Reading an antibody interface with a DUF7417 protein

The starting design is an antibody Fv, a pair of heavy and light variable domains, modelled against the helices and loops of a DUF7417 domain-containing protein.

Target sequence: MTDYDAIGMAEGFVDCPDEETYYKAWQHLIDTGMCWKLQGFFGRAATSMIESGVCTAAKEEKEPLKR

Starting design: VH: QVQLVQSGAEVKKPGSSVKVSCKASGGLISIQPIGWVRQAPGQGLEWVGSVLLIPRMINYARKFQGRVTITADKSSNIAYMELTSLRFEDTAVYYCARGVRQTPSIEDYNSGGFMDVWGQGTTVTVSS VL: QSALTQPPSASGSPGQSVTISCTGTYNDDVNIDTISWYQQHAGKVPKLMIFEASIRASGVPDRFSGSKSGNTASLTVSGLQAEDEADYYCSSLNDDTDVFVFGGGTKLTVL

Predicted starting complex, target first:
């Protein structure tokens, strides 16, 4: 899944066929850390996805140099 | 192709409540935001609030905070707006609409929100 | 008052161009680059015309165009036709609060 597709599906401008693909898009943005670098909507939504258990934090801990 | 079909017109007394439904077809309300916009007779458009189920994000215009509840049921694909303690000035057409965000490019942090698909509207009349 | 100010009315003759403004008034967070425009004929549902300040929605004629300069977005209707007589609303999403705002609307009359 590309960053472009993940951003688009997460924000609704790219049609997302089902919930599973939507969860993968958000998990991609979380795993890459992209959700924390985009506008505040992405960070707020990603936090909510993690808190609810729909997505997991984790893999982004391995890319600290982008900070 | 997403379509939004709303419940029928309602006549209500002051102090009562109304619950308007918005059924989506051709899309999933579990992952697409639904916004509510009203228009009083002869007046402009006024945003009431929005819901996104996944992630759970619900926002209300300050004017309606405490009187409005916006919900959605993913199993039926229906969104709802309930407005309580009705007043004469709540007489309006209530629209549901699908919200969309767009980030123009990965390198561009500007994103916009807009409503691309609208329901037909539900007239709510508050009358003694 | 709305954070977006529109003139209450505008008019033009068939074939002319008319421009409707939408100005941010209370908030540095109003992003004119992301303004959307809606058309509403009397008694009808609103229709999205322009998003991202300048992108036409599907099926919208190219005589409708959006632009921006400074703190003002503009909707221009060229080649004005009788069916363009409608109310026009600009709208913005506040990125910090996820709150939508509409301008007060502009009634376009075709003379």
């Amino acid at each position: 899944m590309t960053d472009y597709d993940a951003i688009g599906m997460a924000e609704g401008f790219v049609d997302c066929p089902d919930e599973e693909t939507y969860y993968k898009a958000w998990q991609h943005l979380i795993d890459t850390g992209m959700c924390w670098k985009l506008q505040g909507f992405f960070g707020r939504a990603a936090t909510s996805m993690i808190e609810s258990g729909v997505c997991t934090a984790a893999k982004e801990e391995k890319e600290p140099l982008k900070r | 192709q997403v379509q939004l079909v709303q419940s029928g017109a309602e006549v209500k007394k002051p102090g009562s409540s109304v619950k308007v439904s918005c059924k989506a077809s051709g899309g999933l309300i579990s992952i697409q935001p639904i916004g509510w916009v009203r228009q009083a007779p002869g007046q402009g458009l006024e945003w009431v609030g929005s819901v996104l189920l996944i992630p759970r994000m619900i926002n209300y215009a300050r004017k309606f905070q405490g009187r409005v509840t916006i919900t959605a049921d993913k199993s039926s694909n229906i969104a709802y707006m309930e407005l309580t303690s009705l007043r004469f000035e709540d007489t309006a057409v209530y629209y549901c609409a699908r919200g969309v965000r767009q980030t123009p490019s990965i390198e561009d942090y500007n994103s916009g929100g807009f409503m691309d698909v609208w329901g037909q509207g539900t007239t709510v009349t508050v009358s003694s | 008052q709305s954070a977006l100010t529109q003139p209450p009315s505008a008019s033009g003759s068939p074939g002319q161009s008319v421009t409707i403004s939408c100005t941010g008034t209370y908030n540095d967070d109003v992003n004119i680059d992301t303004i959307s425009w809606y058309q509403q004929h009397a008694g009808k549902v609103p229709k999205l015309m322009i998003f991202e300040a300048s992108i036409r929605a599907s099926g919208v004629p190219d005589r409708f165009s959006g632009s921006k300069s400074g703190n003002t977005a503009s909707l221009t209707v060229s080649g004005l036709q009788a069916e363009d007589e409608a109310d026009y609303y600009c709208s913005s999403l506040n990125d910090d609060t996820d709150v939508f705002v509409f301008g007060g609307g502009t009634k376009l009359t075709v003379l």

Antibody residues carry H: or L: for the heavy or light chain, and target residues have no prefix. Numbering runs sequentially along each chain rather than following an antibody scheme.

CDR-H1 lies against Cys16, Asp18, Glu19 and Tyr22, while CDR-H2 covers a largely hydrophobic surface including Tyr22, Phe41, Ala45 and Met49. CDR-H3 reaches Glu11, Phe13 and Gln39, and the aspartates of CDR-L3 gather around Arg44.

All structures here, and all verdicts on whether binding rises, falls or holds, come from computation rather than measurement. Each candidate is built on the best design so far, the incumbent, and its substitutions carry forward only if it takes that place.

1. Q: What does H:Met57Asp do in CDR-H2? A: The modelled interface deteriorates sharply. Methionine rests against Phe41 and Ala45, whereas aspartate only grazes Phe41. A salt bridge appears between H:Arg98 and Asp15, but the L:Asp95 backbone loses its hydrogen bond to Arg44. A short, charged side chain probably makes a poor cover for this nonpolar patch.

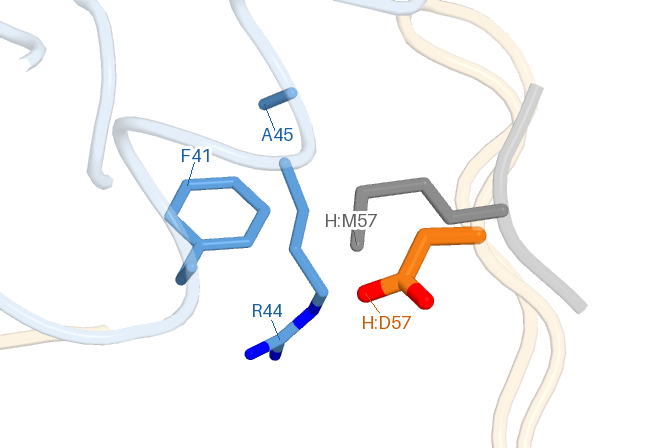
H:Met57Asp is shown with the old side chain in gray, the new one in orange, and target residues Phe41, Arg44 and Ala45 in blue. In every panel, a dashed line is a polar contact in that particular model; the text goes by what most predictions agree on, which may be fewer bonds.

2. Q: How does H:Ile31Tyr fare in CDR-H1? A: It underperforms in silico. Isoleucine sits against Cys16 and Tyr22. Tyrosine keeps Tyr22 but trades Cys16 for Asp18 and Glu19, hydrogen bonding to the latter's backbone. Meanwhile H:Leu28 loses Asp18 and H:Ser30 loses its bond to Glu19, suggesting that the large ring displaces its neighbours.

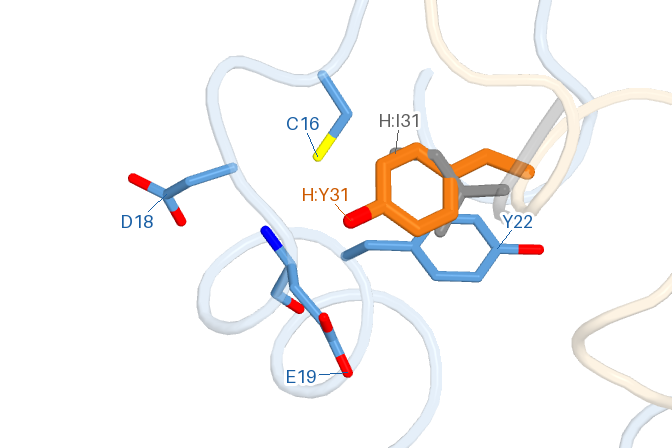
H:Ile31Tyr is shown with target residues Cys16, Asp18, Glu19 and Tyr22.

3. Q: What follows from H:Thr103Ser in CDR-H3? A: The substitution is predicted to destabilize the complex. The backbone hydrogen bond to Glu11 survives, but the side-chain bond disappears, as does the packing of H:Arg101 against Glu11. Serine also has a hydroxyl, so threonine's methyl group may help to aim it.

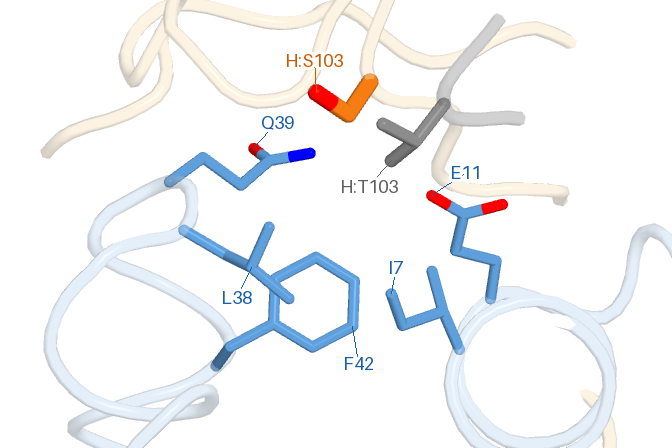
H:Thr103Ser appears with target residues Ile7, Glu11, Leu38, Gln39 and Phe42.

4. Q: What about H:Ile31Thr in CDR-H1? A: This candidate underperforms by a wide margin in silico. Threonine retains Tyr22 but loses Cys16. Some contacts form elsewhere, while the side-chain bond from H:Thr103 to Glu11 is among those lost. Both replacements at this position give up Cys16, which suggests that isoleucine's size and nonpolar shape suit the site.

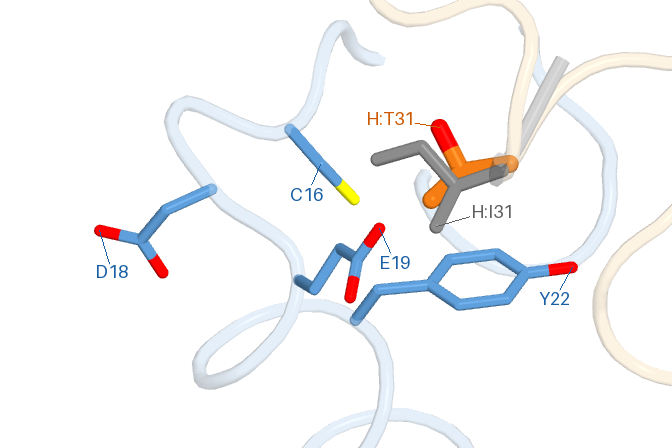
H:Ile31Thr is drawn with target residues Cys16, Asp18, Glu19 and Tyr22.

5. Q: How does CDR-H2 respond to H:Pro55Gln? A: The modelled interface deteriorates greatly. Proline nestles against Ala45, Ser48 and Met49. Glutamine keeps Ala45 and Met49, and hydrogen bonds to Tyr22 through its side chain and Ser48 through its backbone. However, the H:Ile54 backbone loses its own bond to Tyr22. Proline's rigid ring may hold the loop in the shape that bond requires.

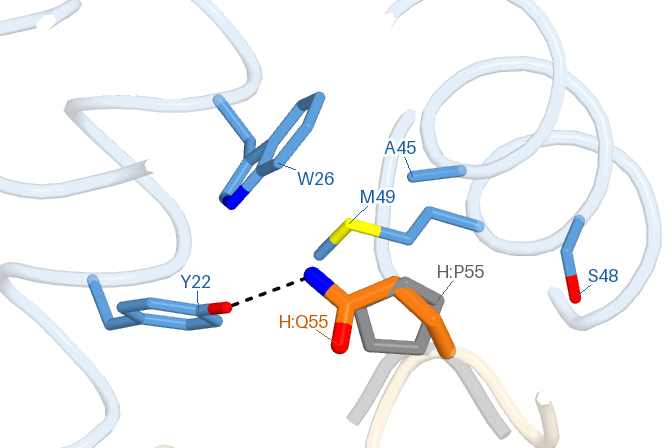
H:Pro55Gln is shown with target residues Tyr22, Trp26, Ala45, Ser48 and Met49.

6. Q: What is the effect of L:Asp98Ser in CDR-L3? A: It is predicted to destabilize the complex. A salt bridge to Arg44 gives way to a glancing contact, and the L:Asp96 backbone also lets go of Arg44. L:Asp95 gains a bond to the Phe41 backbone, but that apparently cannot replace the charge pairing.

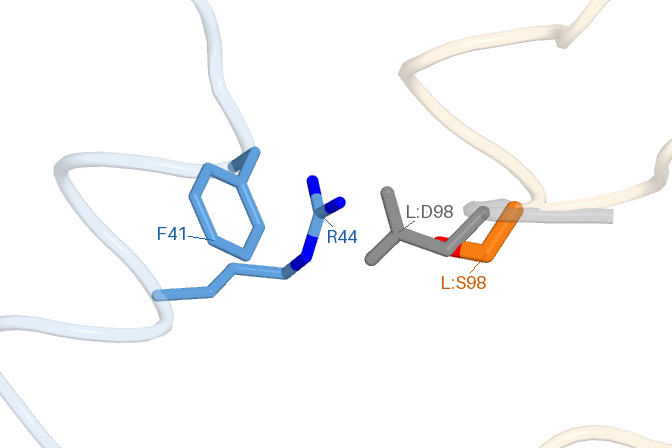
L:Asp98Ser appears with target residues Phe41 and Arg44.

7. Q: How does H:Gln102His fare in CDR-H3? A: The modelled interface improves, and this candidate becomes the incumbent. Both side chains lie against Phe13, so the contacts alone do not explain the gain. Histidine's flat ring may fit the aromatic surface better than flexible glutamine does.

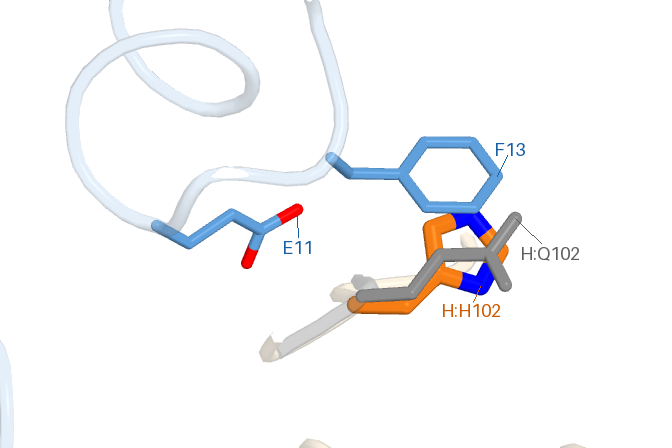
H:Gln102His is drawn with target residues Glu11 and Phe13.

8. Q: What does L:Asp96Asn do in CDR-L3? A: The candidate performs about the same in silico, so the incumbent stays. The backbone hydrogen bond to Arg44 fades to a faint contact. Neither that bond nor this position's negative charge appears essential.

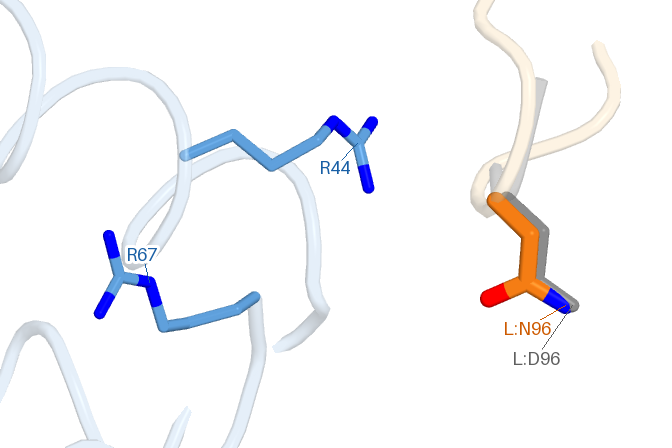
L:Asp96Asn is shown with target residues Arg44 and Arg67.

9. Q: What happens when H:Ile106Leu and H:Asn110Ser enter CDR-H3 together? A: The modelled interface holds roughly level, and neither is kept. Leucine meets Ile7 where isoleucine meets Tyr4 and Met34, while H:110 only brushes Gln39 in either form. H:Thr103 gains a hydrogen bond to Gln39. The nonpolar contacts may be an even trade, though the separate effects are unknown.

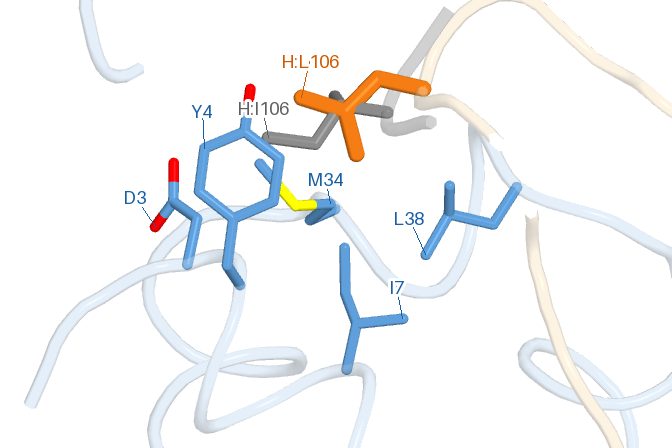
H:Ile106Leu appears with target residues Asp3, Tyr4, Ile7, Met34 and Leu38.

10. Q: What comes of pairing H:Pro33Gln in CDR-H1 with H:Gly112Asn in CDR-H3? A: The pair outperforms the incumbent in silico, and both carry forward. Neither position touches the target consistently, before or after. Elsewhere, H:Thr103 gains a hydrogen bond to Gln39 and the L:Asp96 backbone loses its bond to Arg44. Replacing proline and glycine could alter loop shape, but the contacts offer no clear explanation, and neither substitution can take sole credit.

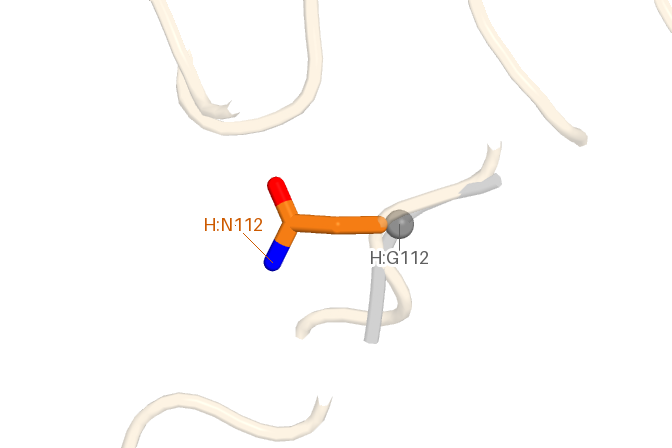
H:Gly112Asn is shown with no target residue near enough to draw.

11. Q: What about L:Ile32Ala in CDR-L1? A: Predicted stability is essentially unchanged, and the incumbent remains. Neither side chain makes lasting contact with the target, which probably explains why shortening it matters little.

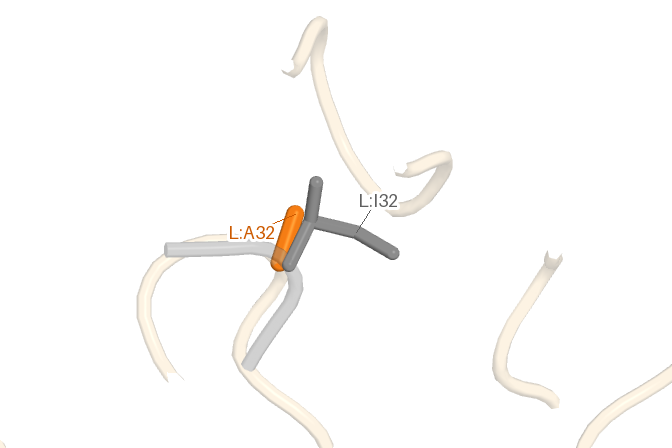
L:Ile32Ala appears with no target residue close enough to include.

12. Q: How does CDR-H3 respond to H:Ser111Arg? A: The substitution is predicted to stabilize the complex, giving a new incumbent. Serine scarcely reaches Gln39, while the longer arginine lies against it. H:Arg101 also settles against Gln39, H:Val100 meets Gly12, and H:Tyr109 bonds to the Lys37 backbone. H:Thr103 and the H:Asn110 backbone lose their bonds to Gln39. With no new salt bridge, closer packing seems the likelier benefit.

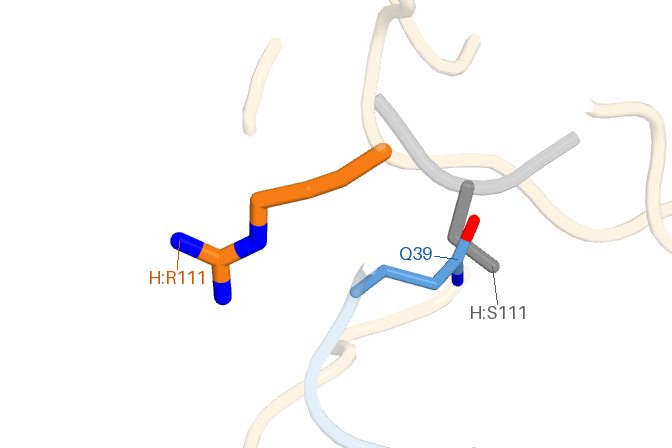
H:Ser111Arg is drawn with target residue Gln39.

13. Q: What do H:Pro55Leu in CDR-H2 and H:Ile106Ala in CDR-H3 do together? A: The modelled interface deteriorates severely. Leucine adds contacts with Tyr22, Trp26 and Phe41, but H:Ile54 loses Met49 and its backbone bond to Tyr22. Alanine largely surrenders isoleucine's hold on Met34 and Leu38. Either substitution could be responsible, although the broken Tyr22 bond echoes H:Pro55Gln.

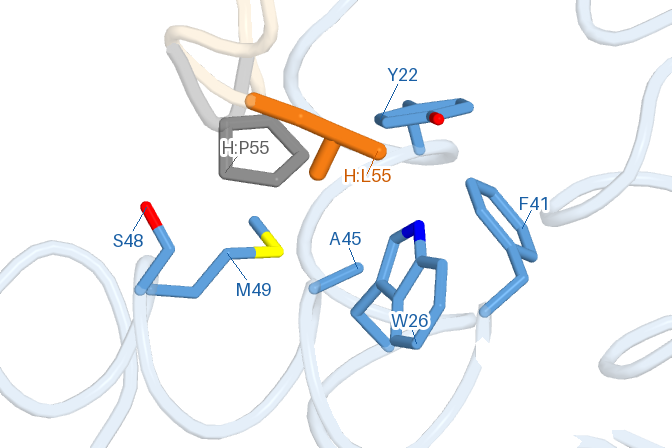
H:Pro55Leu is shown with target residues Tyr22, Trp26, Phe41, Ala45, Ser48 and Met49.

14. Q: What is the effect of H:Leu28Phe in CDR-H1? A: In silico, it underperforms the incumbent. Phenylalanine keeps leucine's contact with Asp18 and adds Glu19, so the contacts do not account for the decline. A bulky aromatic ring may simply be ill suited to this acidic edge.

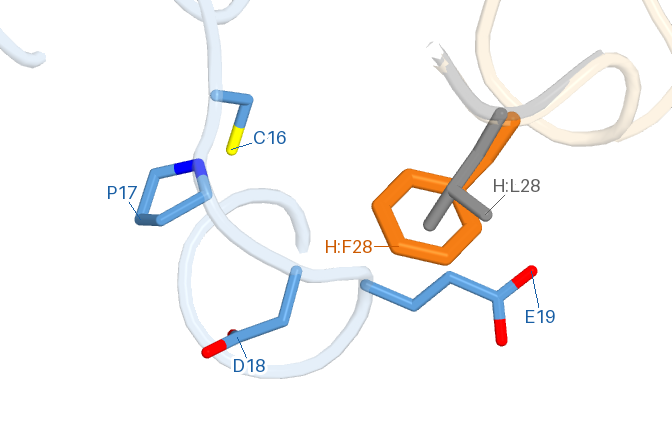
H:Leu28Phe appears with target residues Cys16, Pro17, Asp18 and Glu19.

15. Q: How does H:Thr103Leu fare in CDR-H3? A: It is predicted to destabilize the complex strongly. Leucine keeps Ile7 and the backbone bond to Glu11, and also reaches Leu38 and Gln39, but has no hydroxyl to offer Glu11. H:Pro55, H:Val100 and H:Arg101 lose some packing too. As with serine, the missing side-chain bond is a plausible cause, perhaps compounded here by bulk.

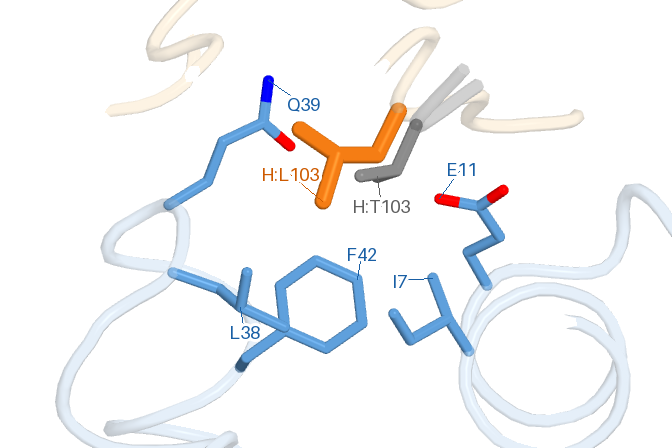
H:Thr103Leu is drawn with target residues Ile7, Glu11, Leu38, Gln39 and Phe42.

16. Q: What follows from L:Asp95Asn in CDR-L3? A: The modelled interface deteriorates. Aspartate rests against Gln39 and hydrogen bonds to it and to the Gly40 backbone. Asparagine retains only the position's backbone bond to Arg44, and H:Arg101 and H:Tyr109 also lose contacts with Gln39. Swapping an acceptor oxygen for an amide donor probably upsets this polar network.

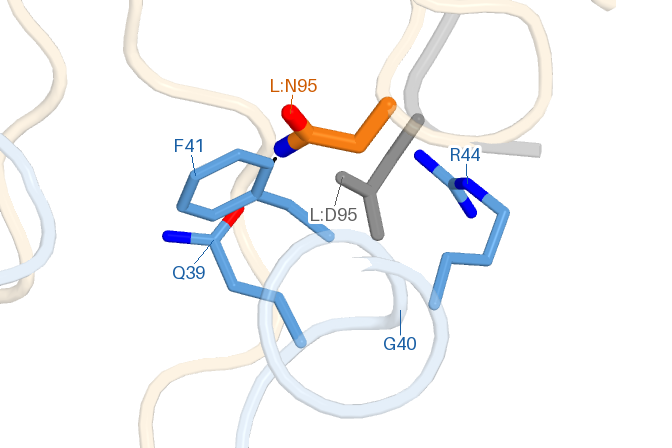
L:Asp95Asn is shown with target residues Gln39, Gly40, Phe41 and Arg44.

The best design overall is candidate 12, which carries H:Pro33Gln, H:Gln102His, H:Ser111Arg and H:Gly112Asn. It far outperforms the starting design in silico, and its interface is predicted with confidence.

Final design: VH: QVQLVQSGAEVKKPGSSVKVSCKASGGLISIQQIGWVRQAPGQGLEWVGSVLLIPRMINYARKFQGRVTITADKSSNIAYMELTSLRFEDTAVYYCARGVRHTPSIEDYNRNGFMDVWGQGTTVTVSS VL: QSALTQPPSASGSPGQSVTISCTGTYNDDVNIDTISWYQQHAGKVPKLMIFEASIRASGVPDRFSGSKSGNTASLTVSGLQAEDEADYYCSSLNDDTDVFVFGGGTKLTVL

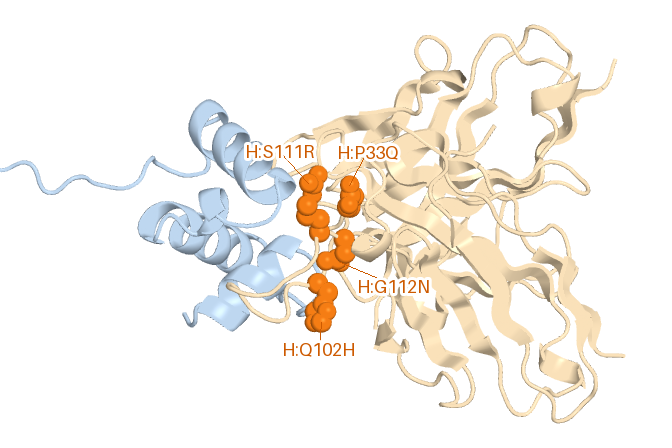
The final complex shows the target in pale blue and the antibody in pale orange, with side chains that differ from the start as orange spheres.

Against this target, the predictions favor well-fitted nonpolar side chains on the hydrophobic surface: H:Ile31 against Cys16 and Tyr22, H:Pro55 against Ala45 and Met49, and H:Met57 over Phe41. The polar sites prefer specific partners, namely the H:Thr103 hydroxyl for Glu11, the L:Asp95 carboxylate for Gln39 and Gly40, and the L:Asp98 charge for Arg44. Histidine at H:102 beside Phe13 and arginine at H:111 along Gln39 add predicted stability, as do H:Gln33 and H:Asn112 taken as a pair.

The predictions disfavor aspartate at H:57, larger aromatic rings at H:28 or H:31, and replacing the proline at H:55. Even conservative swaps at H:103 and L:95 carry a modelled cost. A side chain that gains contacts can still leave the design worse off, so check what its neighbours lose.